# Side-chain replacements in an antibody Fv against a CsbD family protein

The target is a CsbD family protein: MNWDQVKGKWKEYSGKIQSEWGDLTDDEVAEVNGDRRALEGKIQSKYGKSKEEAEREVDDFLSRH

The starting Fv, numbered sequentially along each chain: VH: QVQLVESGGGVVRPGRSLRLSCAASGFTLSSYNMNWVRQAPGKGLEWVAYINRKKDWDYYRDSVKGRFTISRDDSKNTLYLQMNSLRTEDTAVYYCARAGKGEGGVIVNNRIMDVWGLGTTVTVSS VL: DIVMTQSPLSLSVTPGEPASISCRSSQSLLSRKGINFLDWYLQKPGHSPQLLIYLASNRFSGVPDRFSGSGSGTEYTLKISRVEAEDVGVYYCMQTVRMPRTFGQGTKLEIK

Folding the sequences together gives this model.
Amino acid sequence: MNWDQVKGKWKEYSGKIQSEWGDLTDDEVAEVNGDRRALEGKIQSKYGKSKEEAEREVDDFLSRH
Amino acid sequence: QVQLVESGGGVVRPGRSLRLSCAASGFTLSSYNMNWVRQAPGKGLEWVAYINRKKDWDYYRDSVKGRFTISRDDSKNTLYLQMNSLRTEDTAVYYCARAGKGEGGVIVNNRIMDVWGLGTTVTVSS
Amino acid sequence: DIVMTQSPLSLSVTPGEPASISCRSSQSLLSRKGINFLDWYLQKPGHSPQLLIYLASNRFSGVPDRFSGSGSGTEYTLKISRVEAEDVGVYYCMQTVRMPRTFGQGTKLEIK
Repeated sequence: MNWDQVKGKWKEYSGKIQSEWGDLTDDEVAEVNGDRRALEGKIQSKYGKSKEEAEREVDDFLSRH
Repeated sequence: QVQLVESGGGVVRPGRSLRLSCAASGFTLSSYNMNWVRQAPGKGLEWVAYINRKKDWDYYRDSVKGRFTISRDDSKNTLYLQMNSLRTEDTAVYYCARAGKGEGGVIVNNRIMDVWGLGTTVTVSS
Repeated sequence: DIVMTQSPLSLSVTPGEPASISCRSSQSLLSRKGINFLDWYLQKPGHSPQLLIYLASNRFSGVPDRFSGSGSGTEYTLKISRVEAEDVGVYYCMQTVRMPRTFGQGTKLEIK
């Protein structure tokens, strides 16, 4: 799938996002609010990832769903 | 002091609907994420649904998805579970549970259930 | 879904003696940040569940220190150092690392 599909159904995908990045709090997941850059920023700050690594993790997530 | 009280349970036939209410007192519901958990007669606990405090997202166990809707009315300090197309396997005591914030400020998460309601019984039978 | 399996399903303990309850998960509950998302609840007869232990090993406020939790990954243990009559009930482990959240099937503790 692509991010436009996730953004369009954000409420439905939030639990899958938290399941993928289990250290994100419920409020951190809500703050993403369908914004891919926001999610990448949370991944970078929570896990100490580079911009490129966070982008790859999101790409991998999208390819599996 | 801090209390959750469920209501709206009853005996209904399969295919009917019920709406459960969970009234909060002693705290402001809008500050907390909330859960519904059920327990079939003589069985264990089963998580049913979740809604976050801002109503940005919710989640349901697969067996109730599309039939149940969790919602909240912060002006009434009340959580709801709308249960449509009820089945005999939905028979249970239903608890609402407040997601806690943890303690000590270490790793705080909203996944524990620190306050539970008294429960309301839903019986679905032919 | 993560399957949580408790052992034993029932135990009968002489007051003052220790008790131990195991919880095994079908997937690791350990997060990348090293947090074990496993909680323990007690449901006393005729009552709603109550939180005992959170994140594997932290006692919730008001829980006696005879209760302790340990474990990591896929295996967790709740121990009661000296069982008292008020400890009777059904103990549940619960994982919160993934949605949907899932409980173990419960362990009934009785007094001999």

All structures and binding outcomes here are computed predictions, not laboratory measurements.

## Heavy W57Y

Heavy Trp57, in CDR-H2, lies against target Lys11, Ser14, Gly15, Gln18, Asp26 and Ala30. For the W57Y mutant, predicted affinity falls relative to the starting design. No reliable pose emerges, but the smaller, more polar ring may cover this helical surface poorly.

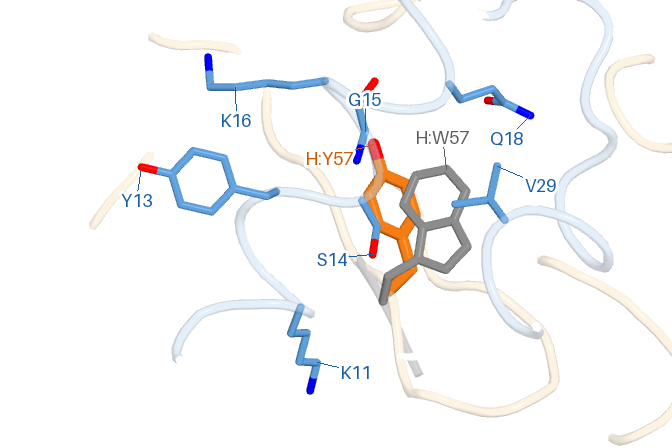
Heavy W57Y overlaid on the earlier pose near target Ser14, Gly15 and Gln18, with the old side chain gray, the new one orange and target residues blue. Only one of the repeated predictions is pictured each time, with dashes for its possible hydrogen bonds; the description keeps to bonds found in a majority of the models.

## Heavy W57M

Methionine offers the same patch a flexible, nonpolar chain in place of heavy Trp57. Given W57M, the mutant is expected to roughly equal the starting design in binding, and it is not kept.

Heavy Met57 touches target Trp10, Ser14 and Ala30. Light Lys33 gains packing against target Lys46, while light Arg101 loses its hydrogen bond to target Gln18. Since methionine serves where tyrosine does not, nonpolar fit may matter more than aromaticity.

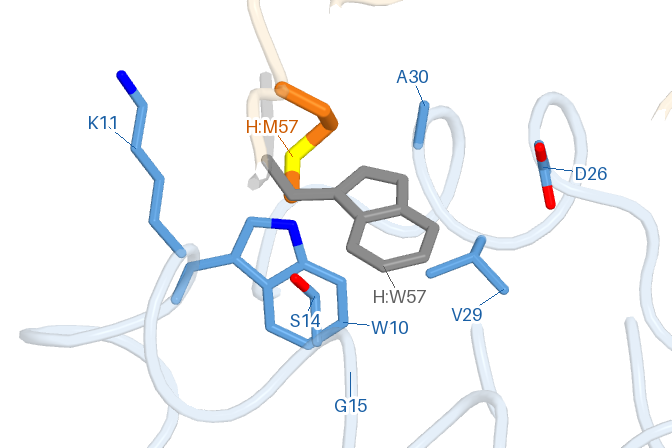
Heavy W57M near target Trp10, Ser14 and Ala30.

## Light R32Y

Light Arg32, in CDR-L1, forms a salt bridge with target Glu57, rests on target Tyr47 and hydrogen-bonds through its backbone to target Asp23. It also lies near the like charge of target Lys49. The R32Y mutant is predicted to bind far less avidly than the starting design. Its placement is uncertain, but losing the salt bridge probably outweighs any relief from repulsion.

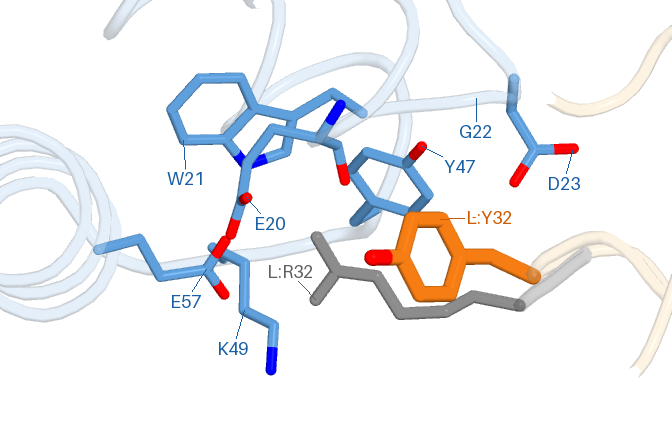
Light R32Y overlaid on the earlier pose near target Tyr47, Lys49 and Glu57.

## Light R101L

Light Arg101, in CDR-L3, hydrogen-bonds to target Gln18. With R101L in place, the Fv is modelled to bind much more loosely and has no dependable pose. Leucine's side chain offers neither hydrogen bonds nor charge, which likely suits this polar site poorly.

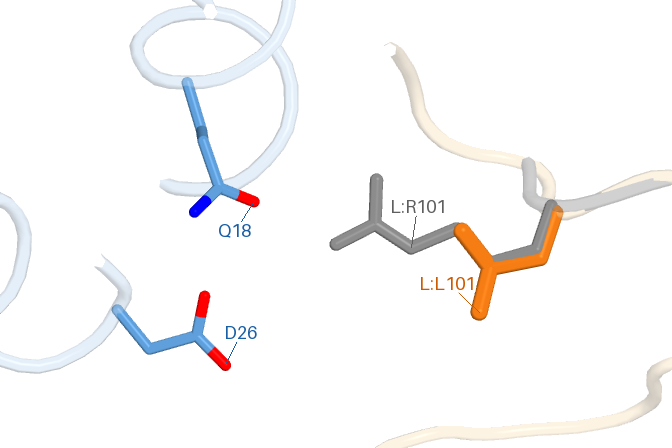
Light R101L overlaid on the earlier pose near target Gln18 and Asp26.

## Light R32L

Leucine retains some of the aliphatic bulk that light Arg32 brings beside target Tyr47, without the charge facing target Glu57. Computed affinity following R32L turns out far lower, and the binding geometry is unresolved. Neither an aromatic nor an aliphatic replacement serves, suggesting that packing alone is insufficient.

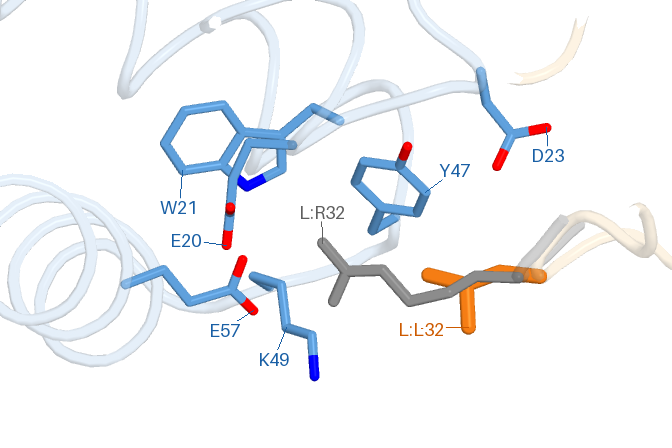
Light R32L overlaid on the earlier pose near target Tyr47 and Glu57.

## Heavy Y50E

Heavy Tyr50, in CDR-H2, leans on target Asp26 and hydrogen-bonds to it. Y50E is predicted to weaken binding greatly, so the starting design stands. No trustworthy complex is obtained, but a carboxylate facing the aspartate would plausibly repel it.

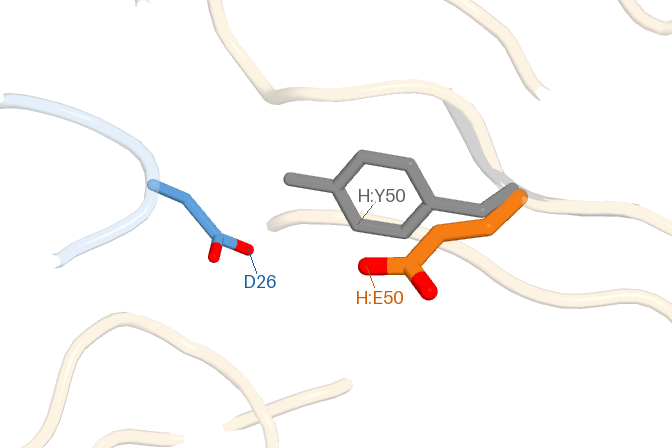
Heavy Y50E overlaid on the earlier pose beside target Asp26.

## Heavy A99G

Heavy Ala99, in CDR-H3, has no lasting contact with the target. For the A99G mutant, predicted affinity rises, making it the best design so far.

The glycine makes no steady contact either, although packing against target Asp26 passes from heavy Tyr50 to heavy Asn33. These contacts do not explain the gain. Removing the methyl group may let the loop settle differently.

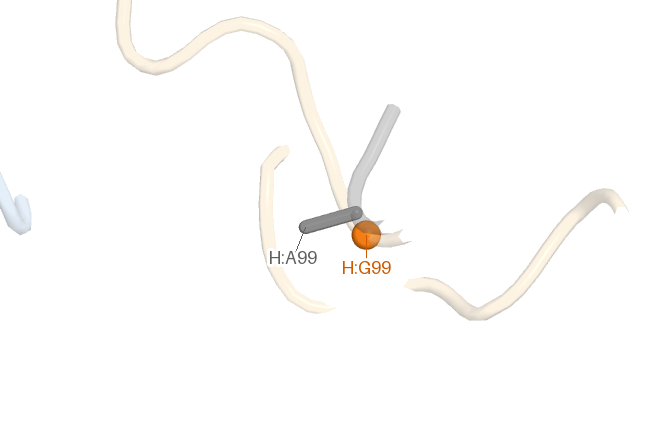
Heavy A99G, with no target residue close enough to draw.

## Heavy Y59W and light V97L

Heavy Tyr59, in CDR-H2, rests on target Gly15, while light Val97, in CDR-L3, only grazes target Gln18 and Ser19. Given Y59W and V97L, the mutant is expected to surpass the best design so far in binding, and both replacements are carried forward.

Heavy Trp59 hydrogen-bonds to target Ser14, and light Leu97 sits against target Ser19. Heavy Lys54 gains a salt bridge to target Glu31, and new hydrogen bonds join light Gln27 to target Ser19 and light Arg32 to the backbone of target Glu20. Target Asp26 loses its contacts with heavy Asn33 and its hydrogen bond with heavy Tyr50. The larger side chains may reach the helix better, though their contributions cannot be separated here.

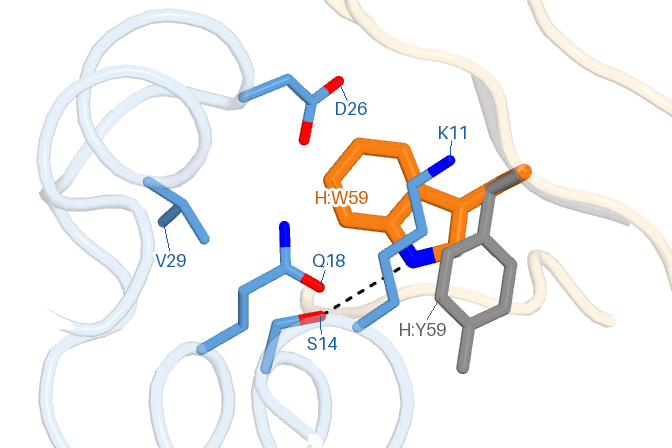
Heavy Y59W near target Ser14 and Asp26, with the earlier binder overlaid on the new pose.

## Light R32N

Light Arg32 now forms salt bridges with target Glu20 and Glu57, alongside its backbone bonds and its packing on target Tyr47. The R32N mutant is predicted to bind far less avidly than the best design so far. Its pose is doubtful, but polarity alone seems inadequate: asparagine is short and uncharged.

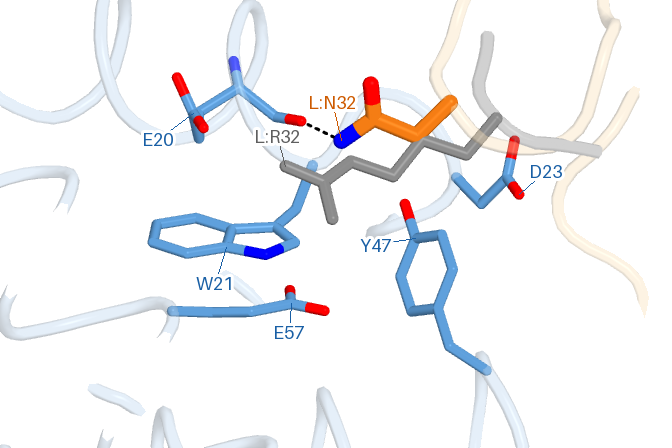
Light R32N near target Glu20, Tyr47 and Glu57.

## Light L97T

Light Leu97, which lies against target Ser19, becomes the smaller, polar threonine. With L97T in place, the Fv is modelled to bind more loosely, so leucine stays.

Like the original valine, threonine merely brushes target Gln18 and Ser19. Light Gln27 loses its bond to target Ser19 and light Arg98 its packing on target Gly15. Heavy Trp57 trades target Lys11 for Ser14, and heavy Tyr50 regains its bond to target Asp26. Both β-branched residues appear too short, which suggests that leucine contributes through its reach.

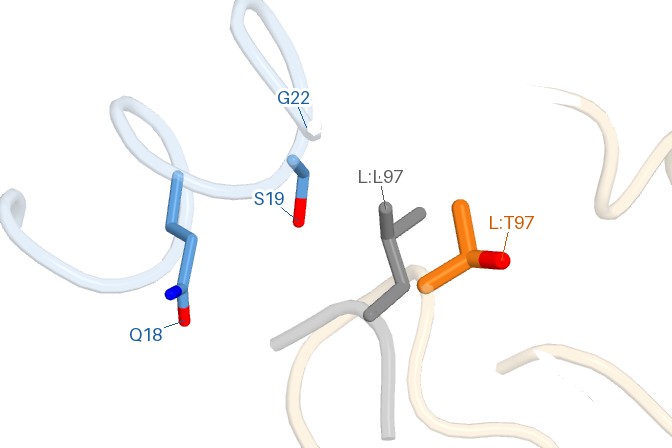
Light L97T near target Gln18, Ser19 and Gly22.

## Light S31R

Light Ser31, in CDR-L1, hydrogen-bonds to Asp23 in a loop of the target. Computed affinity following S31R turns out far lower, with no convincing pose. Arginine complements the aspartate's charge but may be too large to fit where serine does.

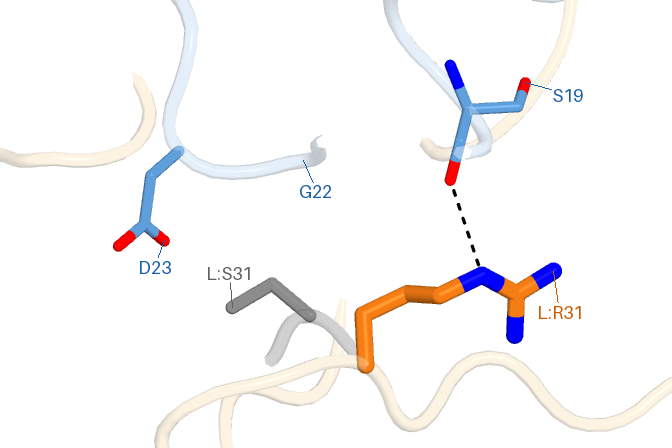
Light S31R near target Ser19, Gly22 and Asp23.

## Light S31K

Lysine puts a slimmer cation in place of light Ser31, the partner of target Asp23. S31K is predicted to weaken binding sharply, and serine is retained. The new contacts are uncertain, but both replacements suggest that a short hydrogen-bonding group matters more here than opposite charge.

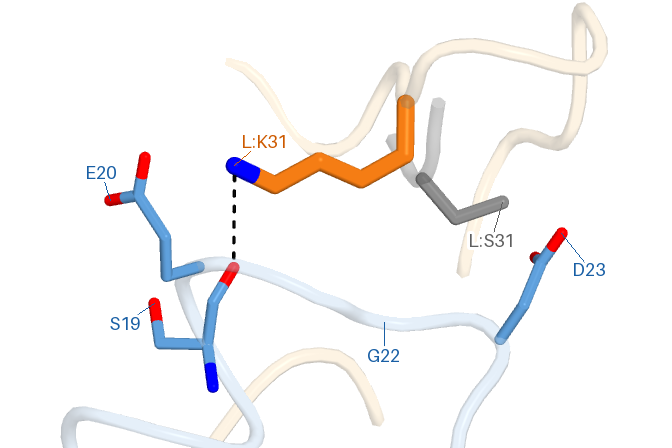
Light S31K near target Glu20, Gly22 and Asp23.

## Heavy K54S and heavy R111W

Heavy Lys54, in CDR-H2, pairs with target Glu31. Heavy Arg111, in CDR-H3, hydrogen-bonds to the backbone of target Gly22 and Leu24. For the mutant with K54S and R111W, predicted affinity falls steeply, and the complex cannot be placed reliably. Serine cannot keep the salt bridge and tryptophan is unlikely to reproduce arginine's backbone bonds, so either or both could be responsible.

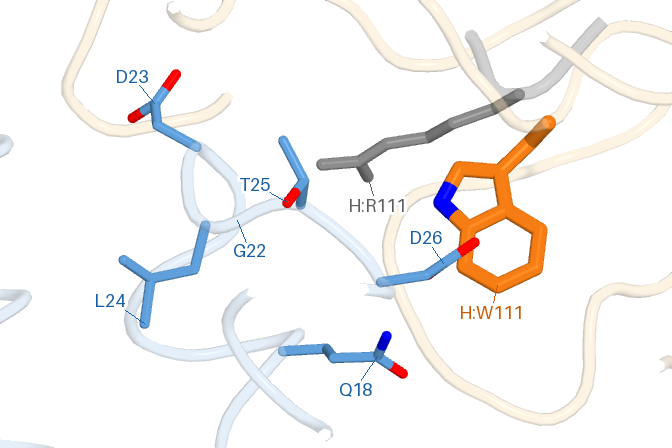
Heavy R111W overlaid on the earlier pose near target Gly22 and Leu24.

## Light R32Y and light L97T

Light Arg32 pairs with target Glu20 and Glu57, and light Leu97 contacts target Ser19. Given R32Y and L97T, the mutant is expected to fall far short of the best design so far in binding. No pose is well supported. Each replacement is unfavorable alone, and nothing suggests that they compensate for each other.

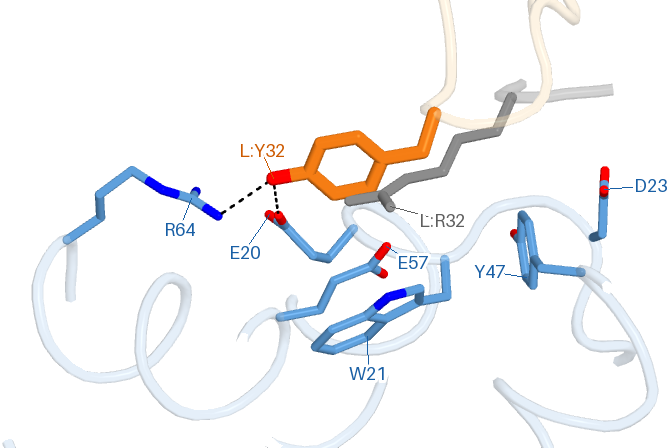
Light R32Y near target Glu20, Tyr47 and Glu57.

## Heavy N52G

Heavy Asn52, in CDR-H2, makes only glancing contact with target Asp27. The N52G mutant is predicted to bind more avidly and becomes the best design so far.

Glycine's own contact is just as marginal, but its neighbors change partners. Heavy Asp56 gains a backbone hydrogen bond to target Lys11, and heavy Trp57 leaves that lysine for target Asp27 and Glu31. Heavy Lys54 loses its salt bridge to target Glu31. Glycine's small size or backbone freedom may allow the loop to reseat.

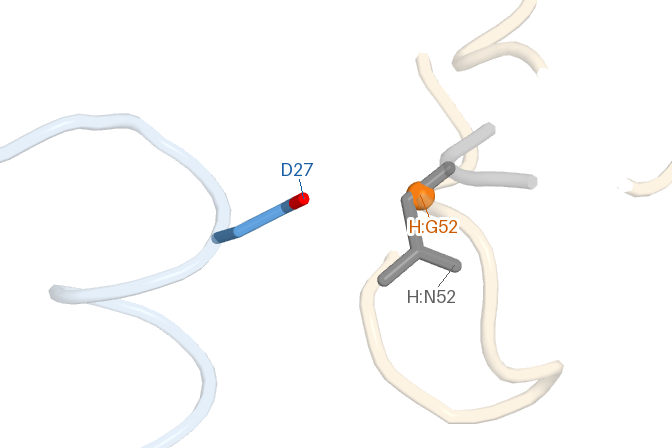
Heavy N52G beside target Asp27.

## Heavy R53Y and heavy D58N

In CDR-H2, heavy Arg53 forms a salt bridge with target Asp27, and heavy Asp58 holds target Lys11 by a salt bridge and a backbone hydrogen bond. With R53Y and D58N in place, the Fv is modelled to bind more loosely, and neither is kept.

Heavy Tyr53 rests on target Asp27 and heavy Asn58 keeps the backbone bond, but both salt bridges disappear. Heavy Asp56 loses its bond to target Lys11, and heavy Trp57 returns there from target Asp27 and Glu31. Lost charge pairing is a likely cause, though neither replacement is tested alone.

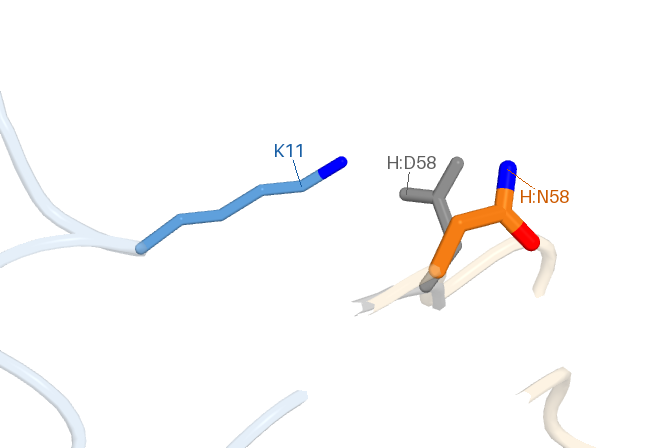
Heavy D58N beside target Lys11.

## The design with heavy N52G, Y59W and A99G and light V97L

The best design overall carries these four replacements. It is predicted to bind far better than the starting Fv, through a confidently modelled interface.

Its sequence: VH: QVQLVESGGGVVRPGRSLRLSCAASGFTLSSYNMNWVRQAPGKGLEWVAYIGRKKDWDWYRDSVKGRFTISRDDSKNTLYLQMNSLRTEDTAVYYCARGGKGEGGVIVNNRIMDVWGLGTTVTVSS VL: DIVMTQSPLSLSVTPGEPASISCRSSQSLLSRKGINFLDWYLQKPGHSPQLLIYLASNRFSGVPDRFSGSGSGTEYTLKISRVEAEDVGVYYCMQTLRMPRTFGQGTKLEIK

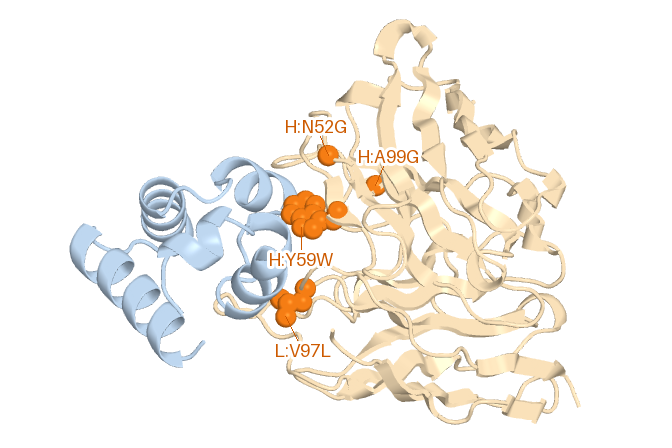
The final complex, with the target pale blue, the binder pale orange and side chains that differ from the start as orange spheres.

## What this target wants from a binder

The predictions favor close polar recognition around the target loop from Trp21 to Thr25. Light position 31 suits a small hydrogen-bonding serine facing target Asp23, and light position 32 suits arginine, long and positive enough to pair with target Glu20 and Glu57. Light Lys33 lies against target Asp23, Lys46 and Tyr47, while heavy Arg111 bonds to the loop's backbone.

On the helices, they favor complementary charges: heavy Arg53 with target Asp27, heavy Asp58 with target Lys11, and light Arg101, joined by heavy Tyr50, with target Asp26. Packing comes from tryptophans at heavy 57 and 59 around target Ala30, from light Arg98 along target Gly15 and Gln18, and from a leucine at light 97 that reaches target Ser19. Glycine is favored at heavy 52 and 99, perhaps because it lets the loops adjust.

The predictions disfavor long cations at light 31, neutral replacements at light 32, short branched residues at light 97, leucine at light 101, tyrosine at heavy 57 and an acid at heavy 50.